# Shaping an antibody against cytochrome b-c1 complex subunit 6

The target is subunit 6 of the cytochrome b-c1 complex from Ancylostomatidae, the hookworms. Its site is mostly helical, mixing hydrophobic and charged side chains, and the binder is an antibody Fv.

Target sequence: MPGDDEPLEEGVDQVKQWRERCAEQFTDLKARLDECNDRVNSRKETTETCVEELWDYVEQLDKCAIRKAFLSLK

Starting design: VH: QVQLQQPGAELVKPGASVKLSCKASGYILGITSDNWVKQRPGQGLEWIGNIIAELNIINYNEKFKRKATLTVDTSSSTAYMQLSSLTSDDSAVYYCVRAVITDGGLTYWGQGTLVTVSA VL: DIVMTQAAPSVSVTPGESVSISCRSSKSLLGSNGIRYLYWFLQRPGQSPQLLIYRGSNRASGVPDRFSGSGSGTAFTLRISRVEAEDVGVYYCLQDLILPETFGAGTKLELK

Predicted starting complex, target first:
């Protein structure tokens, strides 16, 4: 993956830094979450929720970031 | 062994504001939602709102939209809730609740802050 | 808002016996992914609430297997077998599918 070999900034949260790098892989999921939030927030009343879009994005992002953080501890 | 640390009590005057803090004592893997819950004495639980700082998402219960303001200091892992224009109806225990979004089994409650509004 | 109804404000049970606590939601909590967005908490006297069951039927870490959650899309049950003194407190259900998140009014468990 591009960027995986670059060193992390010292003194900054390792998992947070990997999240920033991992986020580049999941722009489609982020876009779906953003579109859902925009749709829901533009309405006065709705039964639509974005909980599933949130879960889908966060699941992939954290799975990527946490895995890379653990691998970098070697 | 994550623990959420809240001050035990705050005594405040009507019309004032108070800012309640909630600091994690350990590291939590995964993106979290920081929630706040109100409990009046002898009564049930009421959700105030949440903030997902990593995603810049803030949601408020409409009942509390003009009462509460939620923020997070990510560098110290501390969540805050400011309560404004306090009245006796605001006297309650306020809990912070930090939950990992993708693992509902990782949900941590603070011990609560008793806010007392008295003249 | 989704209304969460715990019809019984209290239940009494003899130690060692079983009890069920009910919760109903005004709308289905079953997501399109098959997940039921329903949680159970226990608040023991003088303590903050503690997670027991998340997402319908999953026990939180450290919760004994004598606690079990079950339900449909709108009707949910927490079953406690072999009730012990440490189980005394108020049990709350919570939904987090539709904002605002909402709790039931609570069911107090008492020993006979």
């Amino acid at each position: 993956m591009p960027g995986d070999d670059e060193p992390l900034e010292e003194g900054v949260d390792q998992v947070k830094q990997w999240r920033e790098r991992c986020a580049e892989q999941f722009t489609d999921l982020k876009a779906r979450l953003d579109e859902c939030n925009d749709r829901v927030n533009s309405r006065k009343e709705t039964t639509e929720t974005c909980v599933e879009e949130l879960w889908d994005y966060v699941e992939q992002l954290d799975k990527c970031a946490i895995r890379k953080a653990f691998l970098s501890l070697k | 062994q994550v623990q959420l640390q809240q001050p035990g009590a705050e005594l405040v005057k009507p019309g004032a504001s108070v800012k309640l803090s909630c600091k994690a004592s350990g590291y939590i893997l995964g993106i979290t939602s920081d929630n706040w819950v109100k409990q009046r004495p002898g009564q049930g639980l009421e959700w105030i709102g949440n903030i997902i700082a990593e995603l810049n998402i803030i949601n408020y219960n409409e009942k509390f939209k003009r009462k509460a303001t939620l923020t997070v200091d990510t560098s110290s892992s501390t969540a805050y809730m400011q309560l404004s224009s306090l009245t006796s109806d605001d006297s309650a225990v306020y809990y912070c609740v930090r939950a990992v979004i993708t693992d509902g089994g990782l949900t941590y409650w603070g011990q609560g802050t008793l806010v007392t509004v008295s003249a | 808002d989704i209304v969460m109804t715990q019809a019984a404000p209290s239940v009494s049970v003899t130690p060692g016996e079983s009890v069920s606590i009910s919760c109903r939601s005004s709308k289905s909590l079953l997501g399109s992914n098959g997940i039921r967005y329903l949680y159970w908490f226990l608040q023991r006297p003088g303590q903050s609430p503690q997670l027991l069951i998340y997402r319908g039927s999953n026990r939180a870490s450290g919760v004994p297997d004598r606690f079990s959650g079950s339900g449909s899309g709108t009707a949910f049950t927490l079953r406690i077998s072999r009730v012990e003194a440490e189980d005394v407190g108020v049990y709350y259900c919570l939904q987090d599918l539709i904002l605002p998140e909402t709790f039931g009014a609570g069911t107090k468990l008492e020993l006979k």

Binder residues carry H: for the heavy chain or L: for the light chain, while target residues have no prefix. Numbering runs sequentially along each chain. All structures and outcomes here are computed predictions about the interface, not measurements. Each step is compared with the reference, the best design so far.

## The central helix and R19

Q: H:T102 rests against W55, V58 and E59, and the backbone of L:L97 hydrogen-bonds to T49. What do H:T102V and L:L97N do together?

A: The pair is predicted to be harmless but brings no gain, so the reference stands. Both new residues keep the old contacts, plausibly because valine resembles threonine in shape and a backbone bond needs no particular side chain.

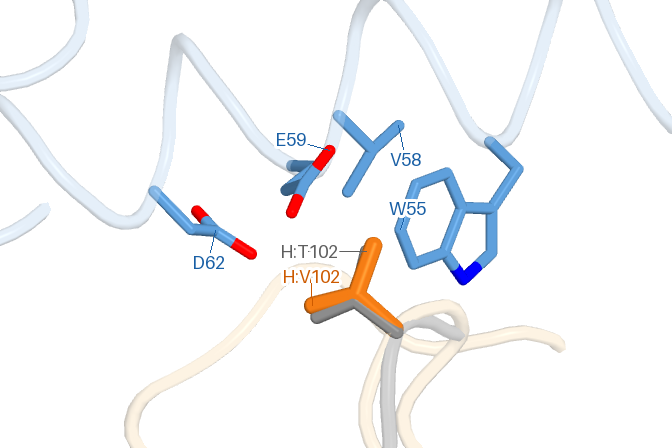
H:T102V beside W55, V58, E59 and D62, with the old side chain gray, the new one orange and target residues blue. Dashes in these pictures mark polar contacts in a single prediction; only those that persist from model to model count as bonds in the text.

Q: H:E54 forms a salt bridge with R19, and L:L97 bonds to T49. How do H:E54W and L:L97M fare?

A: They are expected to hurt badly, and the complex cannot be modelled reliably. Tryptophan cannot supply the salt bridge, a likely cause, though the swaps are not separated.

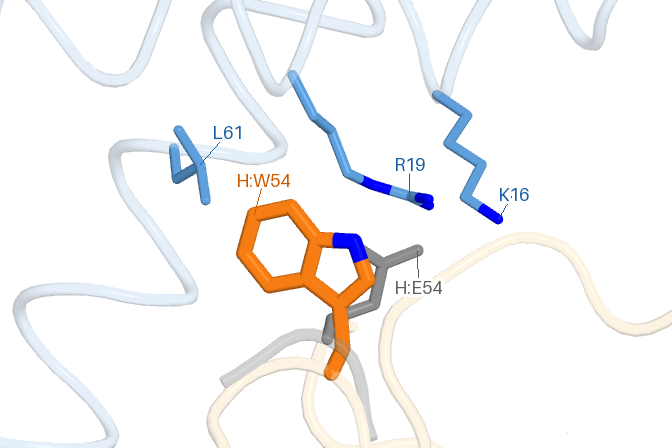
H:E54W with K16, R19 and L61.

Q: H:I31 lies against R19, V58 and D62, its backbone bonded to D62, while H:I57 only grazes N37 and L54. What about H:I31K with H:I57Q?

A: This step is predicted to be very harmful, with no dependable binding arrangement emerging. Lysine may be repelled by R19 and suit the nonpolar V58 poorly, but either swap could be responsible.

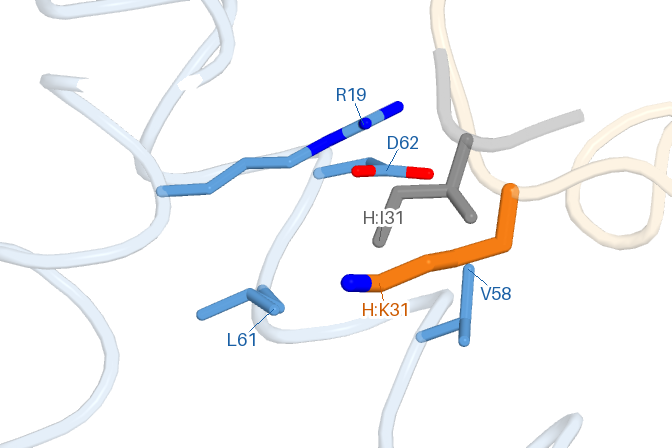
H:I31K with R19, V58, L61 and D62.

Q: H:I101 nestles against L54 and V58, and H:I57 skims N37 and L54. What follows from H:I57G and H:I101P?

A: The combination is expected to hurt greatly, and its placement on the target is uncertain. Both swaps shed hydrophobic bulk and change backbone flexibility, so either might disturb its loop.

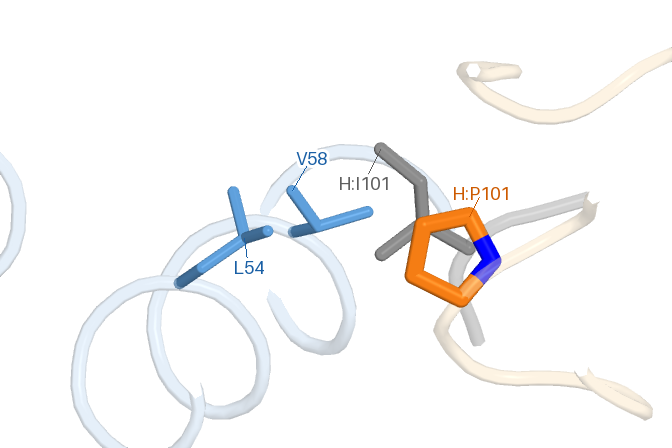
H:I101P with L54 and V58.

Q: What does H:T102I do, where threonine meets W55, V58 and E59?

A: It is predicted to be harmless, and the reference is unchanged. Isoleucine touches the same residues, while H:L29 loses F70. Like valine, it branches near the backbone as threonine does, suggesting that shape matters more here than the hydroxyl.

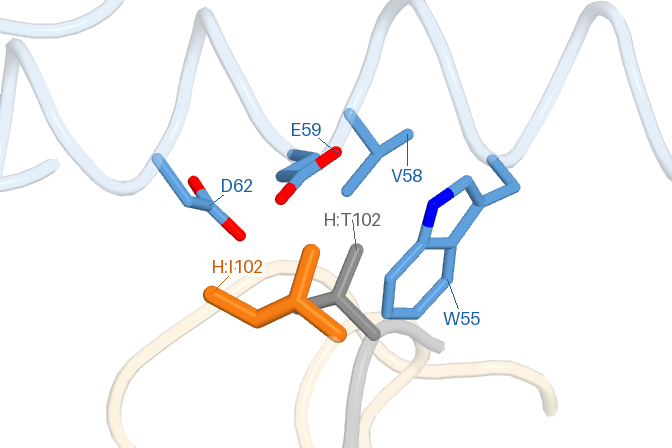
H:T102I with W55, V58, E59 and D62.

Q: What happens when H:E54Q replaces the glutamate paired with R19?

A: The swap is predicted to be severely harmful, leaving no trustworthy model of the complex. Glutamine is nearly the same size but neutral, which points to the charge as the key feature.

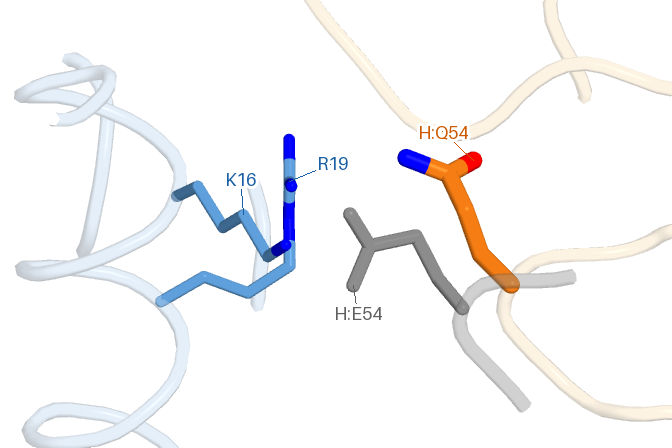
H:E54Q with K16 and R19.

## The heavy-chain loops

Q: H:L29 leans on I66 and F70. What is the effect of H:L29D?

A: It is expected to help and becomes the reference. Aspartate gives up F70, touches V15 and I66, and gains a backbone hydrogen bond to R19. Elsewhere, H:E54 reaches K16 and L:L99 meets V51. An acid probably suits this positively charged neighbourhood and may let the loop settle closer.

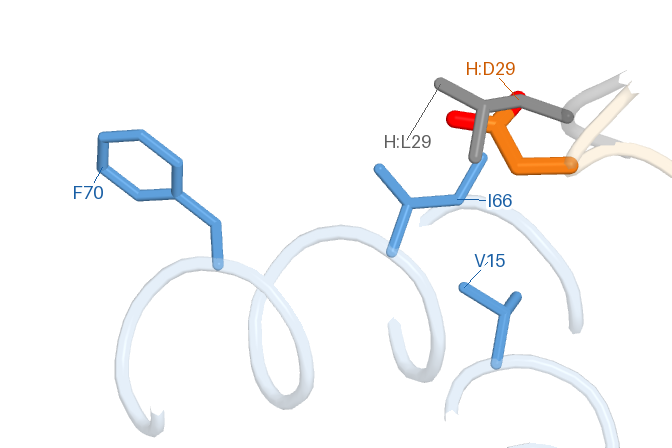
H:L29D with V15, I66 and F70.

Q: H:E54 now touches K16 as well as pairing with R19. How does H:E54Q fare in this setting?

A: It is predicted to be very harmful here too. Glutamine only brushes R19, and H:D29 takes over the salt bridge. However, H:D29 loses I66 and its backbone bond to R19, and H:I31 loses its bond to D62. The aspartate apparently cannot substitute without displacing CDR-H1.

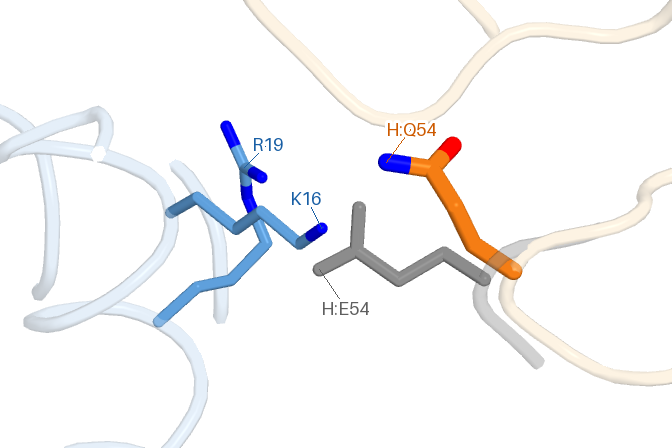
H:E54Q with K16 and R19.

Q: H:I101 sits on L54 and V58. What does H:I101F change?

A: Expect it to hurt substantially. Phenylalanine adds contact with W55, but neighbouring H:T102 loses W55 and V58. The ring seems to crowd its neighbour off the helix.

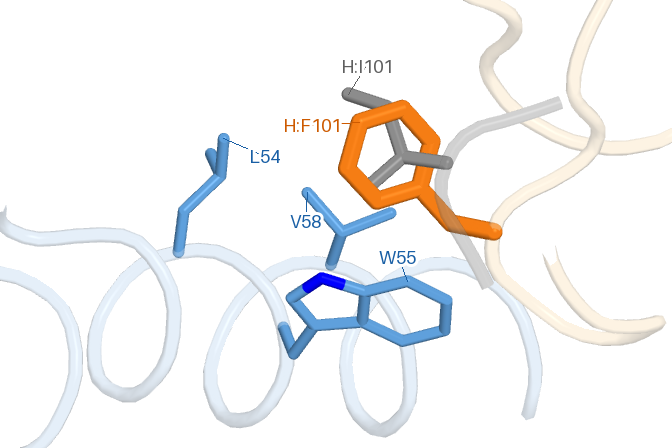
H:I101F with L54, W55 and V58.

Q: H:I31 contacts R19, V58 and D62, and L:I35 rests on W55. What comes of H:I31A with L:I35W?

A: The pair is predicted to be harmful. Alanine keeps R19 and the backbone bond to D62 but no longer packs against V58 or D62. Tryptophan stays on W55, while other light-chain contacts shuffle. The gap left by alanine may be to blame, though neither swap is tested alone.

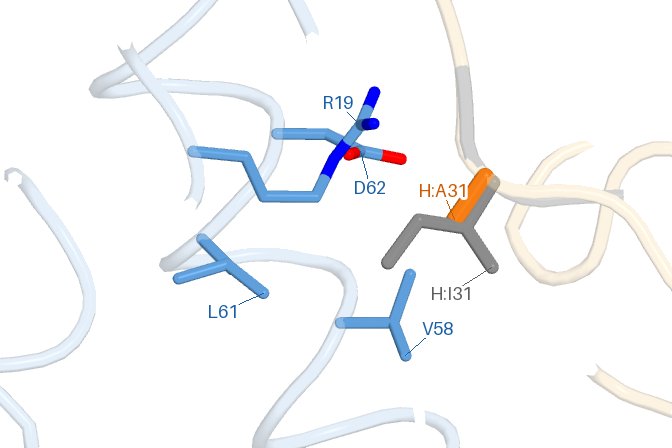
H:I31A with R19, V58, L61 and D62.

## The light-chain edge and neighbouring heavy loops

Q: In this reference, L:L97 lies against E52 and bonds to T49 through its backbone. What does L:L97N do alone?

A: It is expected to hurt considerably, although it was tolerated alongside H:T102V in the starting design. Asparagine barely reaches T49 and V51. Across the interface, CDR-H1 loses I66 and its backbone bonds to R19 and D62. The arrangement adopted with H:D29 may depend on leucine here in a way the earlier one does not.

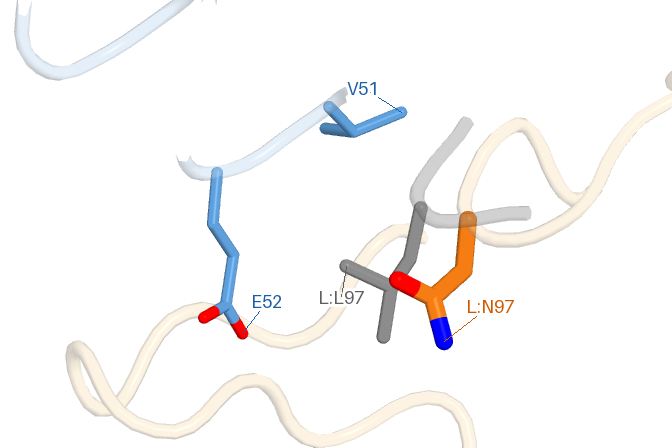
L:L97N with V51 and E52.

Q: L:N33 now makes only glancing contact with E52 and W55. How does L:N33S turn out?

A: The change is predicted to be strongly harmful. Serine gains a backbone bond to E52, and new contacts form with L33, T49 and V51, but CDR-H1 loses the same holds as in the previous step. The Fv may be tilting, trading an important grip for lesser ones.

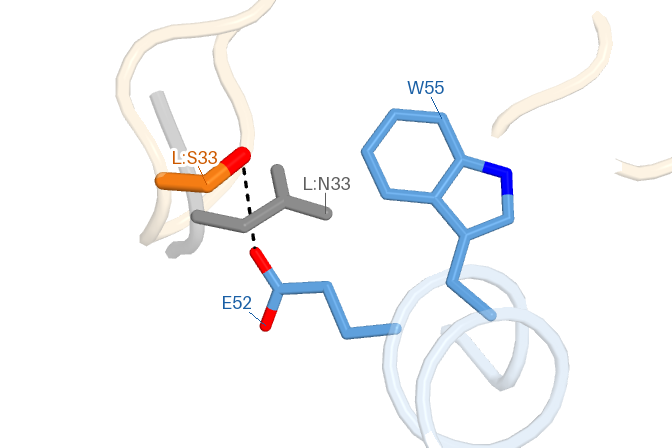
L:N33S with E52 and W55, the old binder overlaid on the new pose.

Q: What about H:I101V, where isoleucine covers L54 and V58?

A: Valine is expected to hurt. It retains both partners, and L:Y37 replaces L:L99 against V51. Being shorter, it probably fills the space less well. Together with the phenylalanine result, this suggests a narrow size preference.

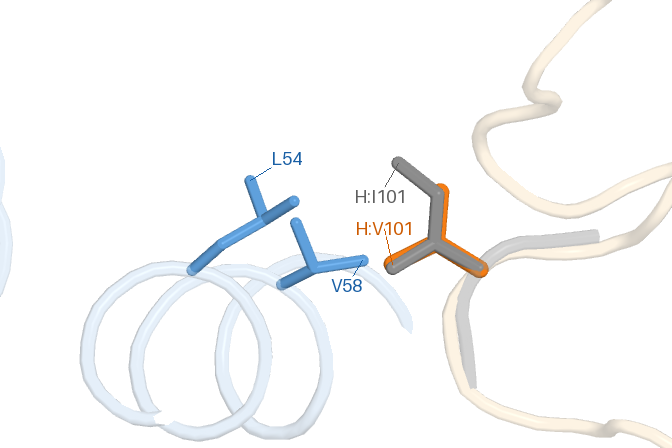
H:I101V with L54 and V58.

Q: H:E54 engages K16 and R19, while L:G31 hardly reaches E52. What do H:E54Y and L:G31S bring?

A: Together they are predicted to be highly harmful. Tyrosine lies against R19, E20 and L61, serine remains marginal, and H:D29 loses its backbone bond to R19. The missing salt bridge fits the other results at H:54, although serine may contribute.

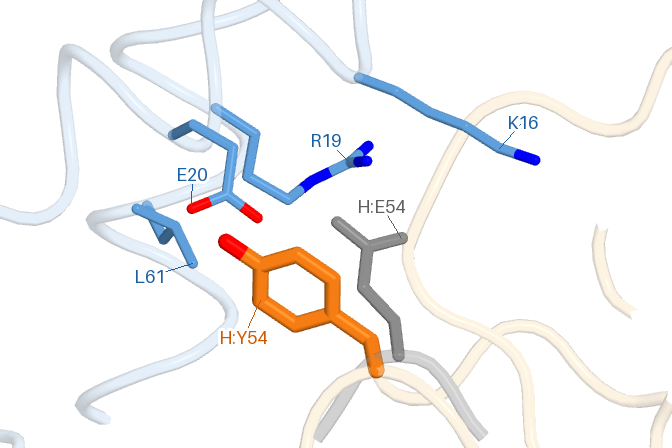
H:E54Y with K16, R19, E20 and L61.

Q: H:L55 sits just within reach of L54, Y57 and V58. What is the result of H:L55F?

A: It is expected to hurt badly, and no reliable complex is obtained. The ring may not fit, but leucine's faint contacts do not explain so large an effect.

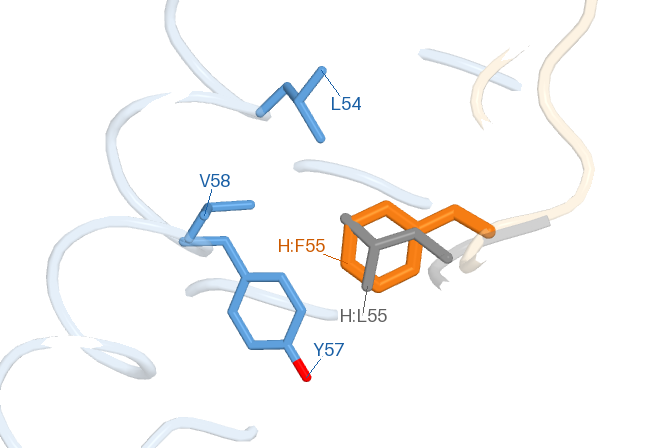
H:L55F with L54, Y57 and V58.

## Around W55 and its acidic neighbours

Q: L:S32 hydrogen-bonds to E52 through both backbone and side chain, and L:I35 touches W55. How do L:S32H and L:I35Y fare?

A: This pair is predicted to be helpful and becomes the reference. Histidine keeps the bonds to E52, adds one to D56 and packs against both, while tyrosine rests on W55. A longer hydrogen-bond donor plausibly spans the acids, and an aromatic ring may suit tryptophan, but the credit cannot be divided.

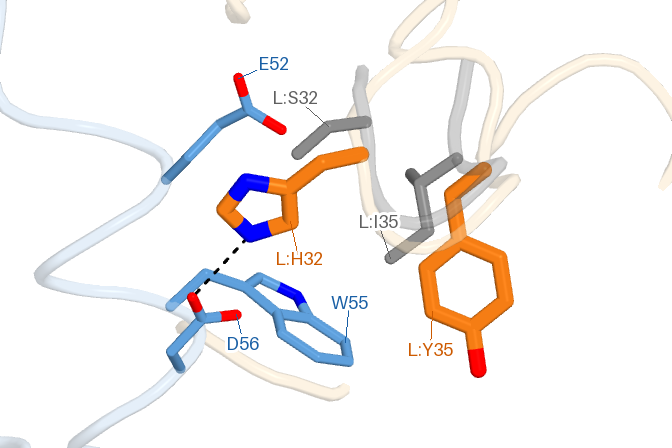
L:S32H and L:I35Y with E52, W55 and D56.

Q: L:R55 lightly brushes the target's W55. What does L:R55P do?

A: The swap is predicted to be very harmful. Proline packs against W55, yet CDR-H1 again loses I66 and its backbone bonds to R19 and D62. Losing a positive charge near this acidic helix may shift the whole Fv.

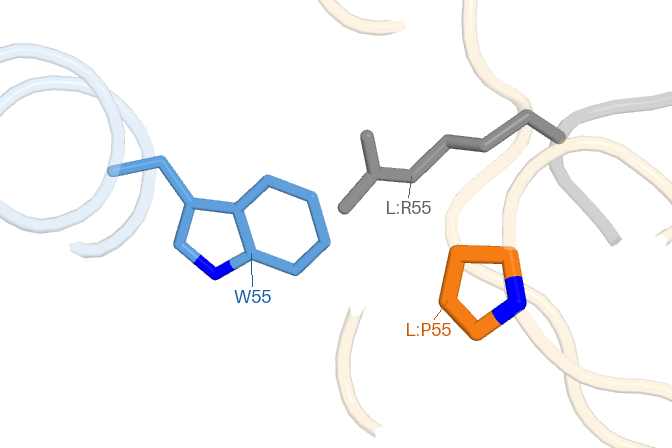
L:R55P with W55.

Q: H:I31 still contacts R19, V58 and D62, and L:R55 skims W55. What follows from H:I31H with L:R55I?

A: They are expected to hurt greatly. Histidine adds L61 and a side-chain bond to D62, isoleucine settles on W55, and L:Y35 bonds to E59. Meanwhile, H:D29 loses V15 and H:T102 loses W55. The added contacts evidently do not compensate. The missing arginine or the histidine ring could be at fault.

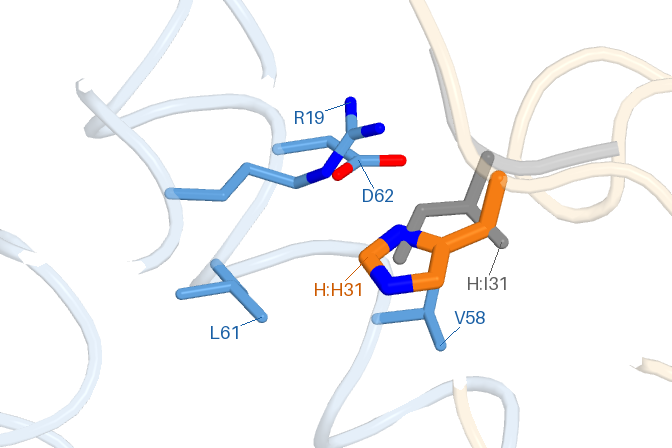
H:I31H with R19, V58, L61 and D62.

## The whole interface

The best design carries H:L29D, L:S32H and L:I35Y. It is predicted to be far better than the start, with moderate confidence in the modelled interface.

Final design: VH: QVQLQQPGAELVKPGASVKLSCKASGYIDGITSDNWVKQRPGQGLEWIGNIIAELNIINYNEKFKRKATLTVDTSSSTAYMQLSSLTSDDSAVYYCVRAVITDGGLTYWGQGTLVTVSA VL: DIVMTQAAPSVSVTPGESVSISCRSSKSLLGHNGYRYLYWFLQRPGQSPQLLIYRGSNRASGVPDRFSGSGSGTAFTLRISRVEAEDVGVYYCLQDLILPETFGAGTKLELK

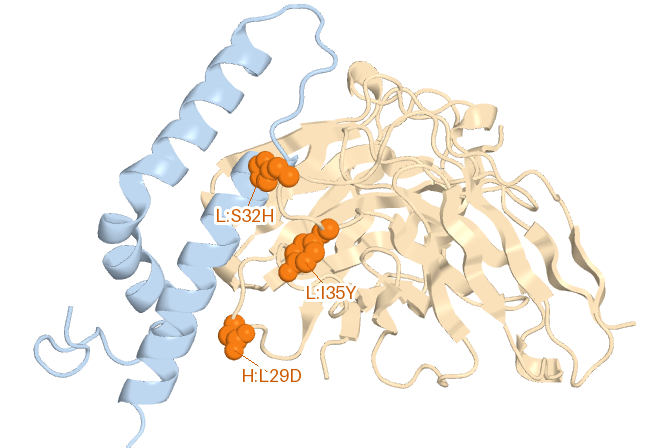
The final complex, with the target pale blue, the binder pale orange and side chains that differ from the start as orange spheres.

At the basic patch around K16 and R19, the predictions favor acids: glutamate at H:54 for the salt bridge and aspartate at H:29. On the hydrophobic patch around L54 and V58, they favor isoleucine at H:101, probably isoleucine at H:31, and leucine over phenylalanine at H:55. H:102 accepts threonine, valine or isoleucine, at least in the starting design.

Around E52, W55 and D56, they favor histidine at L:32 together with tyrosine at L:35, while keeping L:N33, L:R55 and L:L97. They argue against neutralizing H:54, resizing H:101, or assuming that a lightly touching residue is free to change. Above all, they disfavor gaining a local contact at the cost of CDR-H1's backbone bonds to R19 and D62.